# Side-chain swaps in a minibinder against a lipocalin family protein

The target was a lipocalin family protein from Psychroserpens algicola.

Target sequence: MKTIKHLGLLVLALLTINCSGDDDNNSDGELTVRELLISGKWYNESVTPGSYTDCEKMSYIQFSNNGTFTIENFEIVAGNCESFGINTASFTLTNNTDITISFEGDTINAEIISITENLLTINTDNDETVVFDKIEG

Starting binder sequence: NEEAKKILEIVKEIFEEVREEFKKEKEDNDDKKGISFWELMKLGRLRRLITKLVEEDGDDEEIIRKYYEAFLKILEKVLKNQ

The predicted pose of the binder on its target:
């Protein structure tokens, strides 16, 4: 079966986190997880399970320094890729890893698997892995 | 407008059922796929858009039906993952 390939993928993800060399205790040249998270719009790139259409890849999330979470979803409506407008919620980041998003009395927890200036990968407590990038589309 | 009010009533009822199932799945710590928070937010947004069109903007039944069709497509995606 494919269990071994699953474990290999997880190990590769862990190896791509480059935080073991220096204790990362506030180098002036390096951005913190929070600084990366709030650095701009994060556009849909891929989701597992599932996939995004080209229209859905126009969608983005954004984390603001004031604790605001913003999402704008795009979907095909009557043959056209349309925005559903902007939803606003709140978020907190804990331990540089755990994101809690609160919207209309509902919450979701997400774990940052990796983050760079250009890519954000999270796991949600609904068993989804989502990759975002900085490029619309 | 009778048809638009029916659409809104259906959308409100379905959204609450999906939202309640989402909350139940989180409480039970289900070991299977749950309802996606992202898809729930899309359904909620469409519910609010349809509400506004029916109650505040006088109604354009064609536009309301377009958003209702989008709501149903997203709902189908949610149900397939169950």

All structures and binding outcomes described here were computed predictions, not measurements.

## Round 1: F22->W

In helix 1 of the binder, F22 only grazed target D106, T107 and N126. The predicted effect of F22->W on binding was neutral, and the starting sequence remained the working design. Tryptophan rested against target D106 and I108, but binder R19 and I35 lost contacts, which may have cancelled the gain.

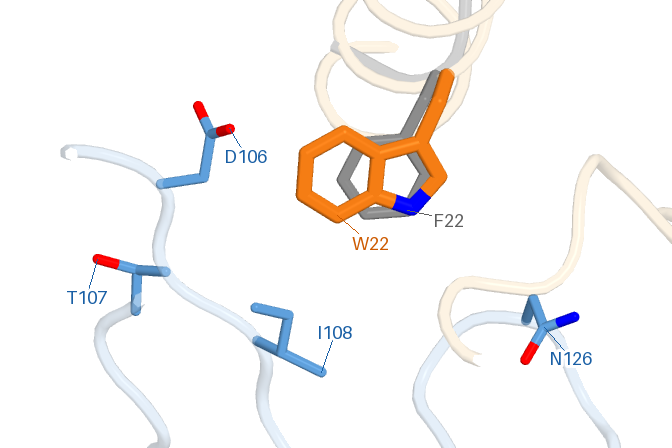
F22->W near target D106, T107, I108 and N126, with the old side chain in gray, the new one in orange and target residues in blue. The close-ups each come from a single predicted structure, whose polar contacts are dashed; the discussion ignores those that don't recur across predictions.

## Round 2: W38->Y/L46->Y

In binder helix 2, W38 lay against target F69, I71 and T124, and L46 against target F84. Relative to the working design, W38->Y/L46->Y made the predicted interaction far weaker. The binder could no longer be placed reliably on the target. Tyrosine's hydroxyl may have suited these largely nonpolar sites poorly, although neither swap could be blamed individually.

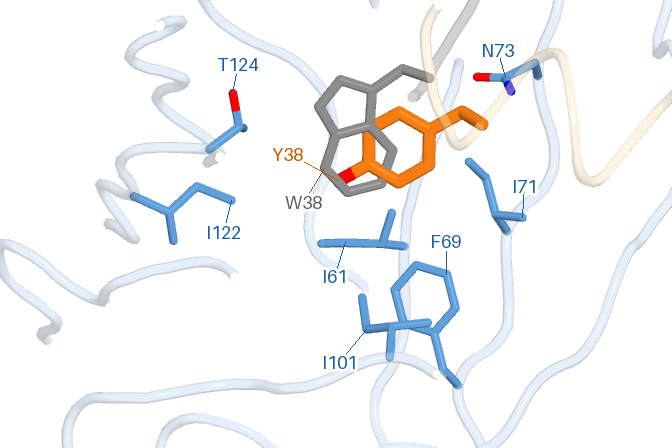
W38->Y among target residues including F69, I71, I101 and T124.

## Round 3: I35->R

Binder loop residue I35 formed a hydrogen bond to target N126 through its backbone. The I35->R variant was predicted to bind far less strongly than the working design. No dependable bound arrangement emerged. Arginine could in principle have made the same backbone bond, so the contacts left this result unexplained.

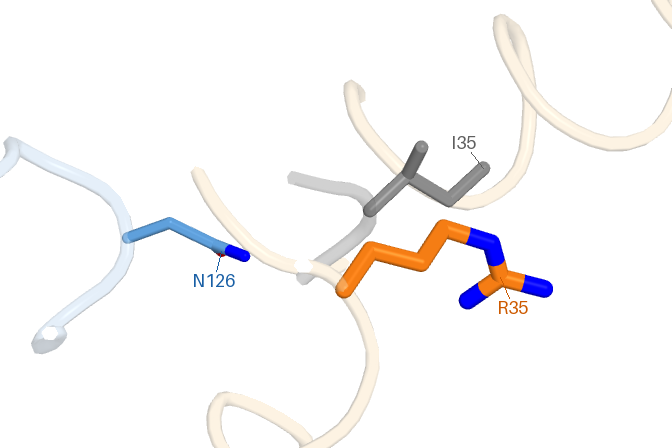
I35->R beside target N126.

## Round 4: F22->R/K77->R

Binder F22 lightly touched target D106, T107 and N126, while K77 in helix 3 formed a salt bridge with target E56. With F22->R/K77->R, predicted binding improved, and both swaps entered the working design.

R22 donated a hydrogen bond to the backbone of target T107, and R77 paired with target E75. Binder F37 also gained contact with target D106 and T107, as did binder W38 with target I108. Arginine's reach and hydrogen-bond donors probably suited this acidic surface, but the credit could not be divided between the swaps.

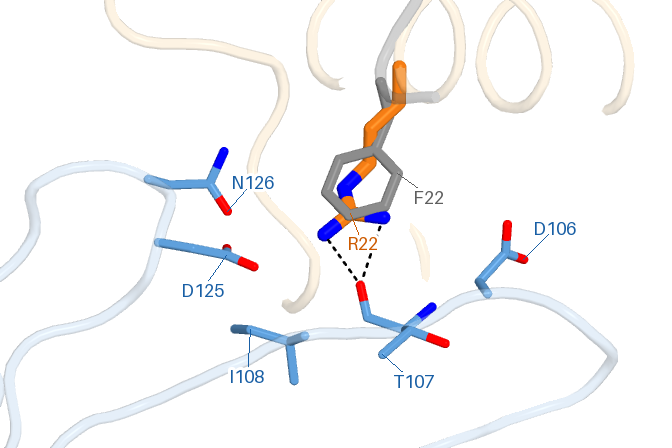
F22->R near target D106, T107, I108, D125 and N126.

## Round 5: R22->Q

The binder was changed by R22->Q, replacing the arginine bonded to the backbone of target T107. What followed was a predicted impairment of binding, so R22 stayed. Glutamine merely brushed target N126, and the packing gained in round 4 disappeared as binder W38 picked up target V130 and F132. The longer, charged arginine may have helped hold the neighboring aromatic residues in position.

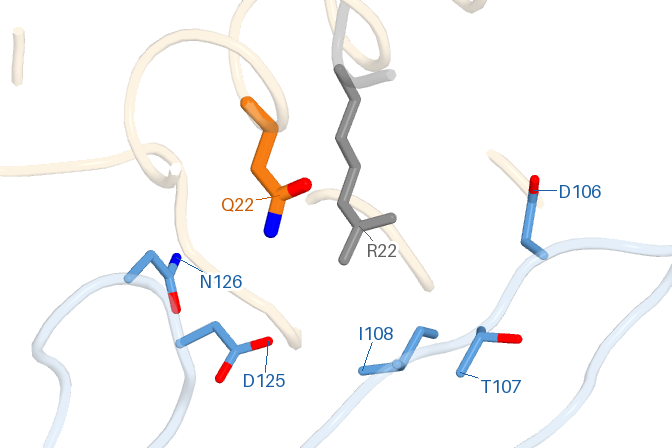
R22->Q near target D106, T107 and N126.

## Round 6: G58->P

G58 sat in a binder loop, without lasting contact with the target. Introduced there, G58->P was an improvement for predicted binding and was carried forward. Proline made no persistent contact either, and the backbone bond from binder I35 to target N126 was lost. The contacts did not explain the gain, though proline's restricted backbone may have stiffened the loop.

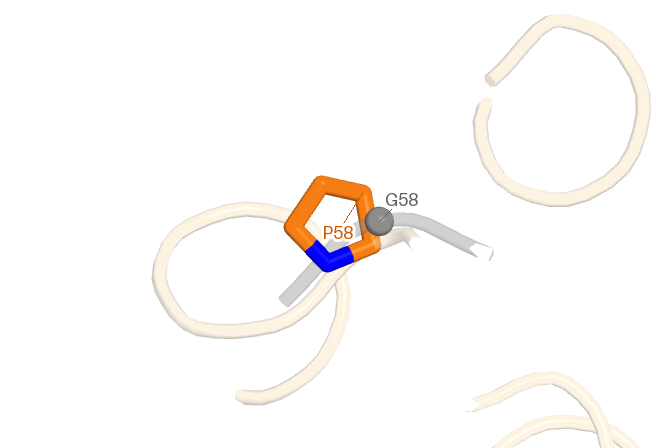
G58->P, with no target residue close enough to be shown.

## Round 7: K26->E

In binder helix 1, K26 hydrogen-bonded to target T107 and formed a salt bridge with D125. The computed effect of K26->E was unfavorable for binding, and lysine was retained. Glutamate held no stable contact, probably because it could not donate the same hydrogen bonds and carried the same charge as target D125.

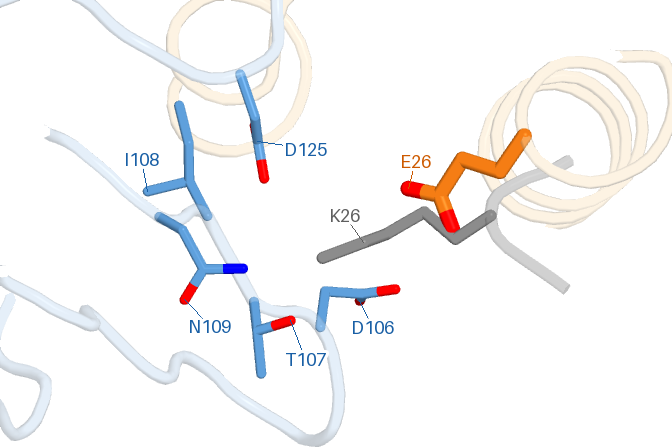
K26->E near target T107, N109 and D125.

## Round 8: M41->I

M41 in binder helix 2 nestled against target I71, N87 and F103, with a backbone hydrogen bond to N87. Relative to the working design, M41->I made the modelled interaction neither stronger nor weaker, and it was not adopted. Isoleucine kept target I71 and F103 but lost N87, suggesting that nonpolar packing was the more important role here.

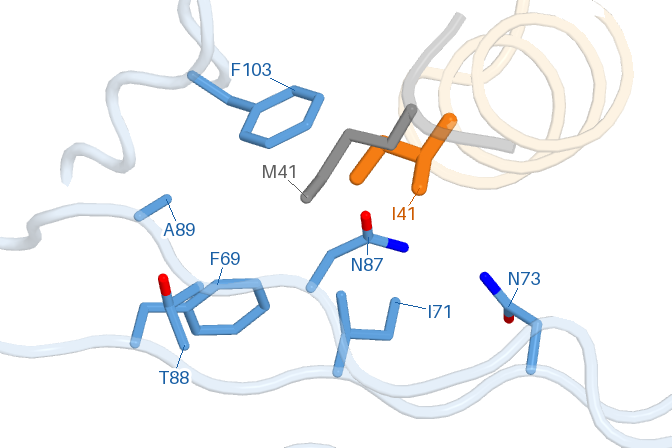
M41->I among target F69, I71, N87 and F103.

## Round 9: R77->S

Binder R77 formed a salt bridge from helix 3 to target E75. The R77->S variant was predicted to bind much less strongly than the working design. Serine did not engage the target, and binder K42 stopped packing against target E75 and F84. The drop may have reflected this wider loosening as well as the missing bridge.

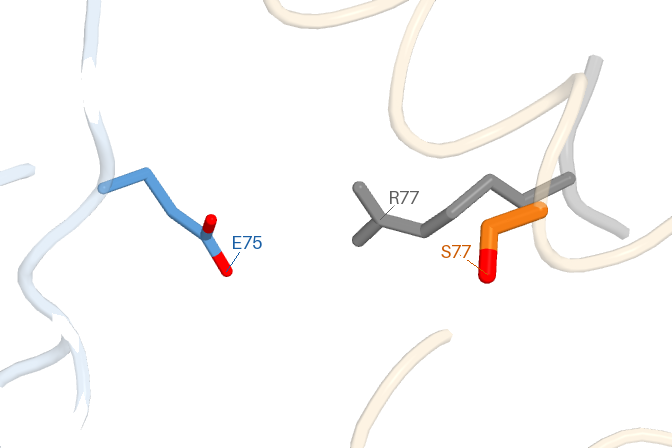
R77->S beside target E75.

## Round 10: G44->K/L49->E

In binder helix 2, G44 just reached target F103, while L49 had no consistent partner. With G44->K/L49->E, predicted binding suffered greatly, and neither swap was kept.

K44 lay against target F103 and E104 and formed salt bridges with E104 and D106, whereas E49 remained unengaged. These added contacts did not account for the loss. Crowding by lysine or an extra negative charge near an acidic target could have been responsible.

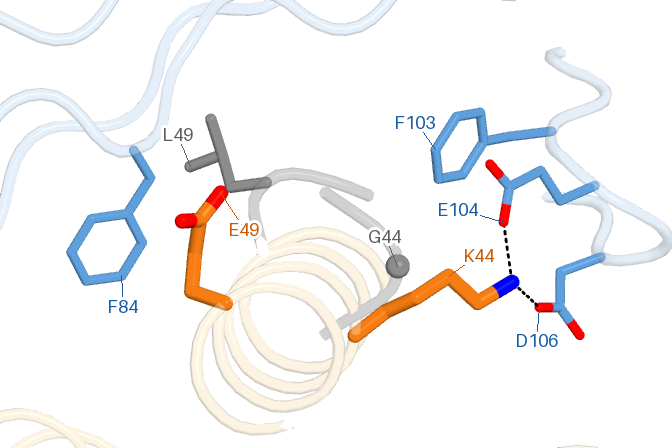
G44->K/L49->E with target F84, F103, E104 and D106.

## Round 11: R48->Y/R77->D

The binder was changed by R48->Y/R77->D, replacing a helix 2 arginine that grazed target N87 and the helix 3 arginine paired with target E75. No net effect on predicted binding followed, and both arginines stayed.

Neither new residue held a target contact, and binder K42 lost its packing against target F84. Given round 9, the contacts did not explain this tolerance. Y48 may have compensated indirectly, but in this combination the bridge from position 77 was dispensable.

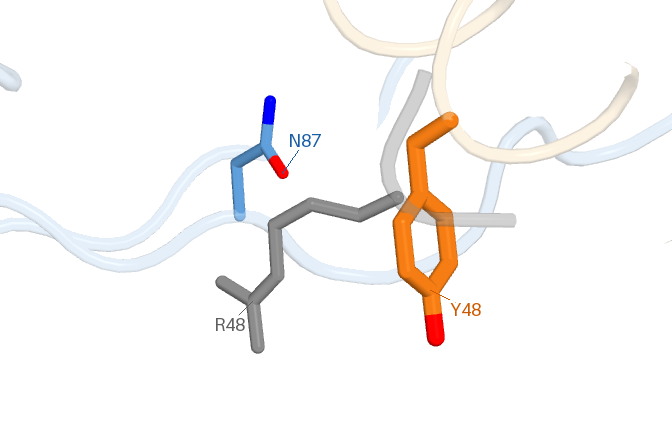
R48->Y beside target N87.

## Round 12: R77->H

Binder R77 still paired with target E75. Introduced on its own, R77->H was a setback for predicted binding and was discarded. Histidine found no lasting partner, and binder K42 again parted from target F84. Arginine's length and charge probably served better than serine or histidine, although round 11 suggested that this depended on the rest of the sequence.

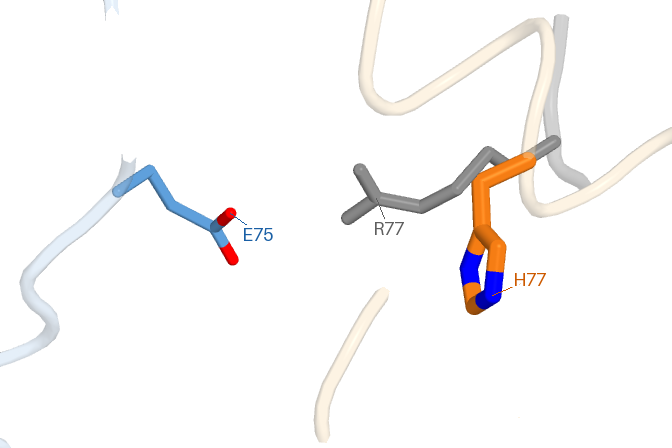
R77->H beside target E75.

## Round 13: L46->Q

L46 in binder helix 2 rested against target F84. The predicted effect of L46->Q was strongly unfavorable for binding. Glutamine lost that contact, while binder K42 lost its packing with target E75 and F84, and binder K66 with target V77. Leucine likely secured a nonpolar patch that a polar amide could not maintain.

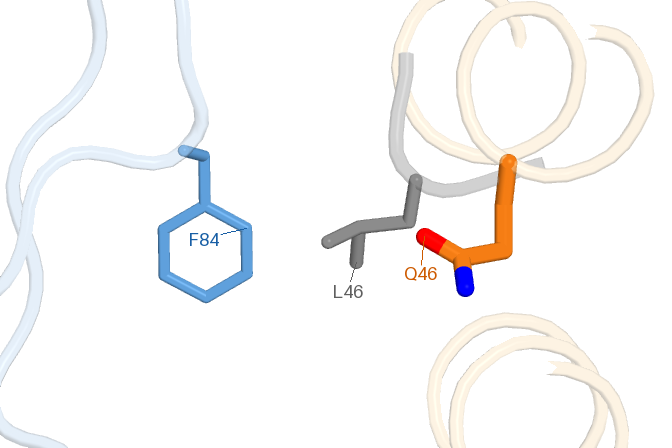
L46->Q beside target F84.

## Round 14: R47->K

R47 in binder helix 2 formed a salt bridge with target E104. Relative to the working design, R47->K made the predicted interaction weaker. Lysine did not sustain the bridge, and binder L40 lost contact with target D106. Positive charge alone appeared insufficient, perhaps because the pairing needed arginine's longer reach and broad guanidinium group.

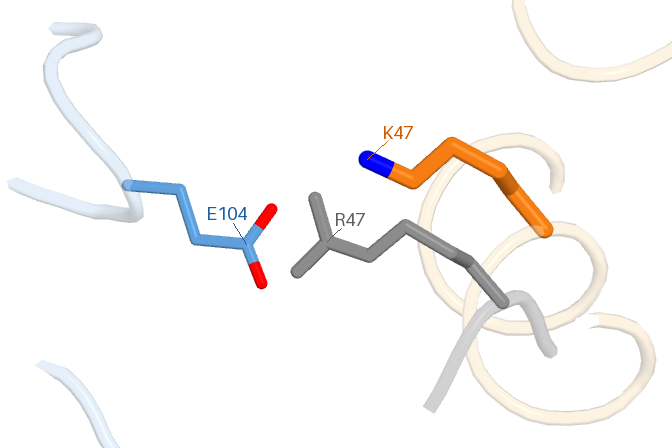
R47->K beside target E104.

## Round 15: Y67->W

In the working design, Y67 of helix 3 made only glancing contact with target E82. The Y67->W variant was predicted to bind more strongly and became the working design. Tryptophan spread across target V77, E82 and F84, although binder K42 lost its packing against target E75. The larger ring probably covered nonpolar surface that tyrosine had left open.

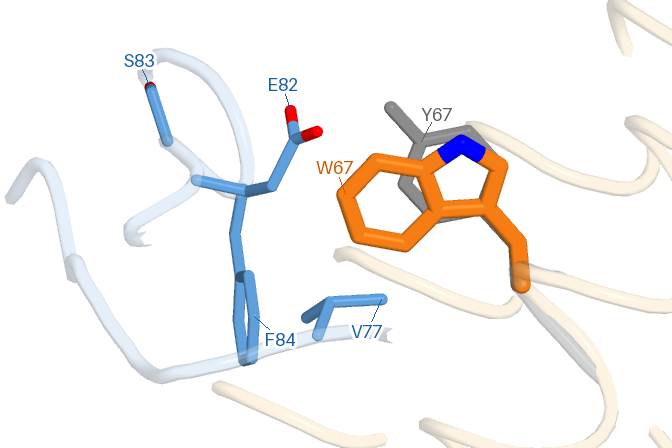
Y67->W near target V77, E82, S83 and F84.

## Round 16: D31->P

Binder loop residue D31 had no regular partner on the target. With D31->P, predicted binding was essentially unaffected, and aspartate was kept. Proline only skimmed target D127, suggesting that this position contributed little to the interface.

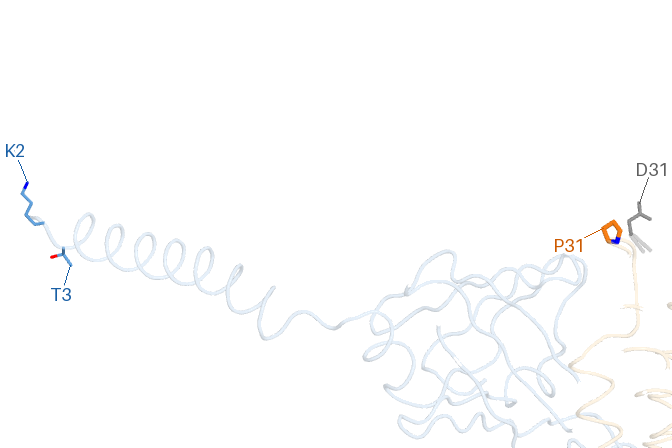
D31->P with target K2 and T3.

## Round 17: G44->V

The binder was changed by G44->V, at the helix 2 glycine that lightly touched target F103. A large predicted impairment of binding followed. Valine packed against F103, but binder F15 lost target F103 and E104, and binder W38 exchanged target I101 for I71 and T124. A side chain here may have altered how the helices sat on the target, consistent with the possible crowding in round 10.

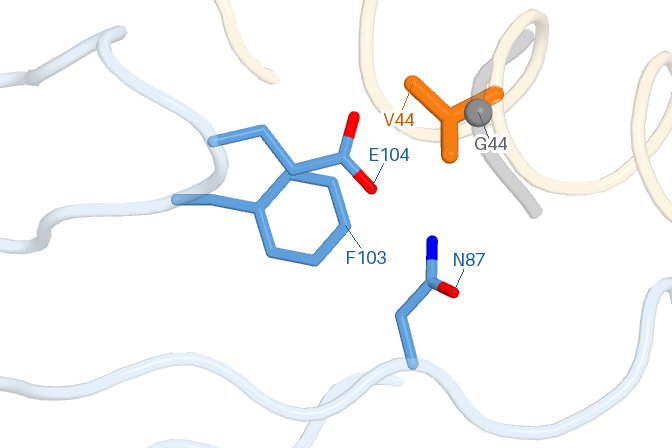
G44->V near target N87, F103 and E104.

## Round 18: N29->G/G44->V

Binder loop residue N29 had no sustained target contact, and G44 bordered target F103. Introduced together, N29->G/G44->V was a setback for predicted binding, and neither swap was adopted.

G29 stayed unengaged, while V44 again met target F103 and binder F15 again lost F103 and E104. The penalty was smaller than with valine alone, so a more flexible loop may have partly accommodated the added bulk.

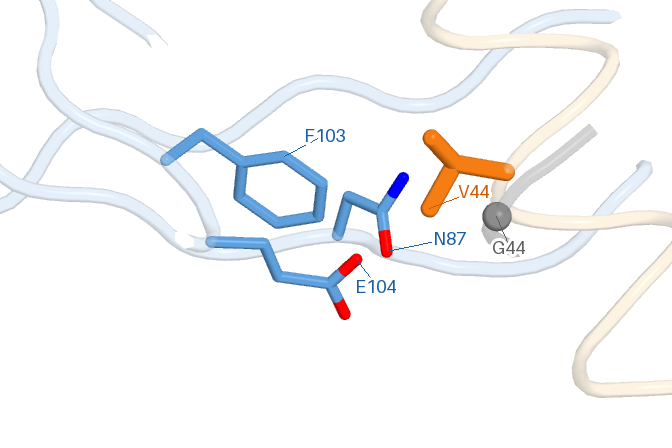
G44->V with target N87, F103 and E104.

## Round 19: G34->T

G34, in a binder loop, made no enduring contact with the target. The computed effect of G34->T on binding was neutral, leaving the working design unchanged. Target N126 gained hydrogen bonds with binder R22 and with the backbones of T34 and F37. These may have done little more than replace bonds to water.

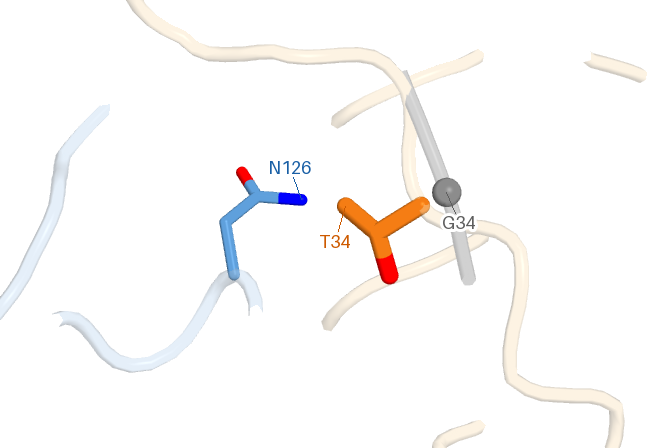
G34->T beside target N126.

## Final design and target preferences

The best design carried F22->R/G58->P/Y67->W/K77->R. It was predicted to bind far better than the starting design, and its interface was modelled with confidence.

Final binder sequence: NEEAKKILEIVKEIFEEVREERKKEKEDNDDKKGISFWELMKLGRLRRLITKLVEEDPDDEEIIRKWYEAFLKILERVLKNQ

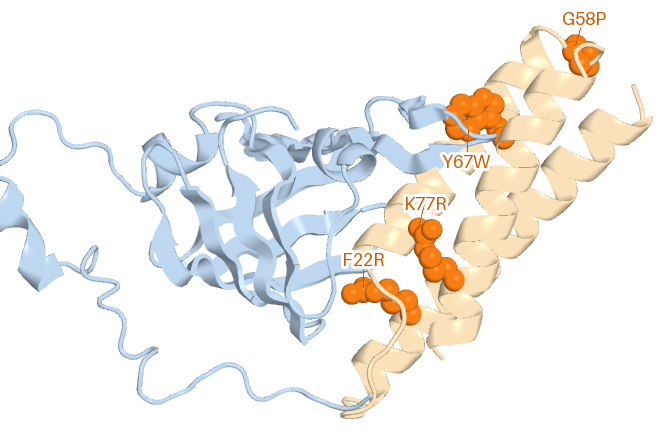
The final complex, with the target in pale blue, the binder in pale orange and side chains that differ from the start as orange spheres.

The predictions favored a nonpolar center on binder helix 2, where F37, W38 and M41 together covered target F69, I71, I101, F103 and I108. Isoleucine was tolerated at binder position 41. A second patch, around target V77 and F84, favored leucine at binder position 46 and the broad ring of tryptophan at 67.

Around these patches, the predictions favored long, positively charged side chains. Binder R22 and K26 engaged target D106, T107 and D125, while binder R47 paired with target E104 and binder R77 with target E75. Every single swap away from these four residues weakened predicted binding, although D77 was tolerated alongside Y48. Binder K42 and R45 also lined the interface but were never varied. Away from the target, proline was preferred to glycine at loop position 58.

The changes to avoid in the binder, according to the predictions, were added bulk at G44, a polar amide at L46, a negative charge at K26, lysine in place of R47, arginine at I35, and tyrosines at 38 and 46 together. New contacts alone did not ensure better predicted binding, particularly when they displaced existing ones.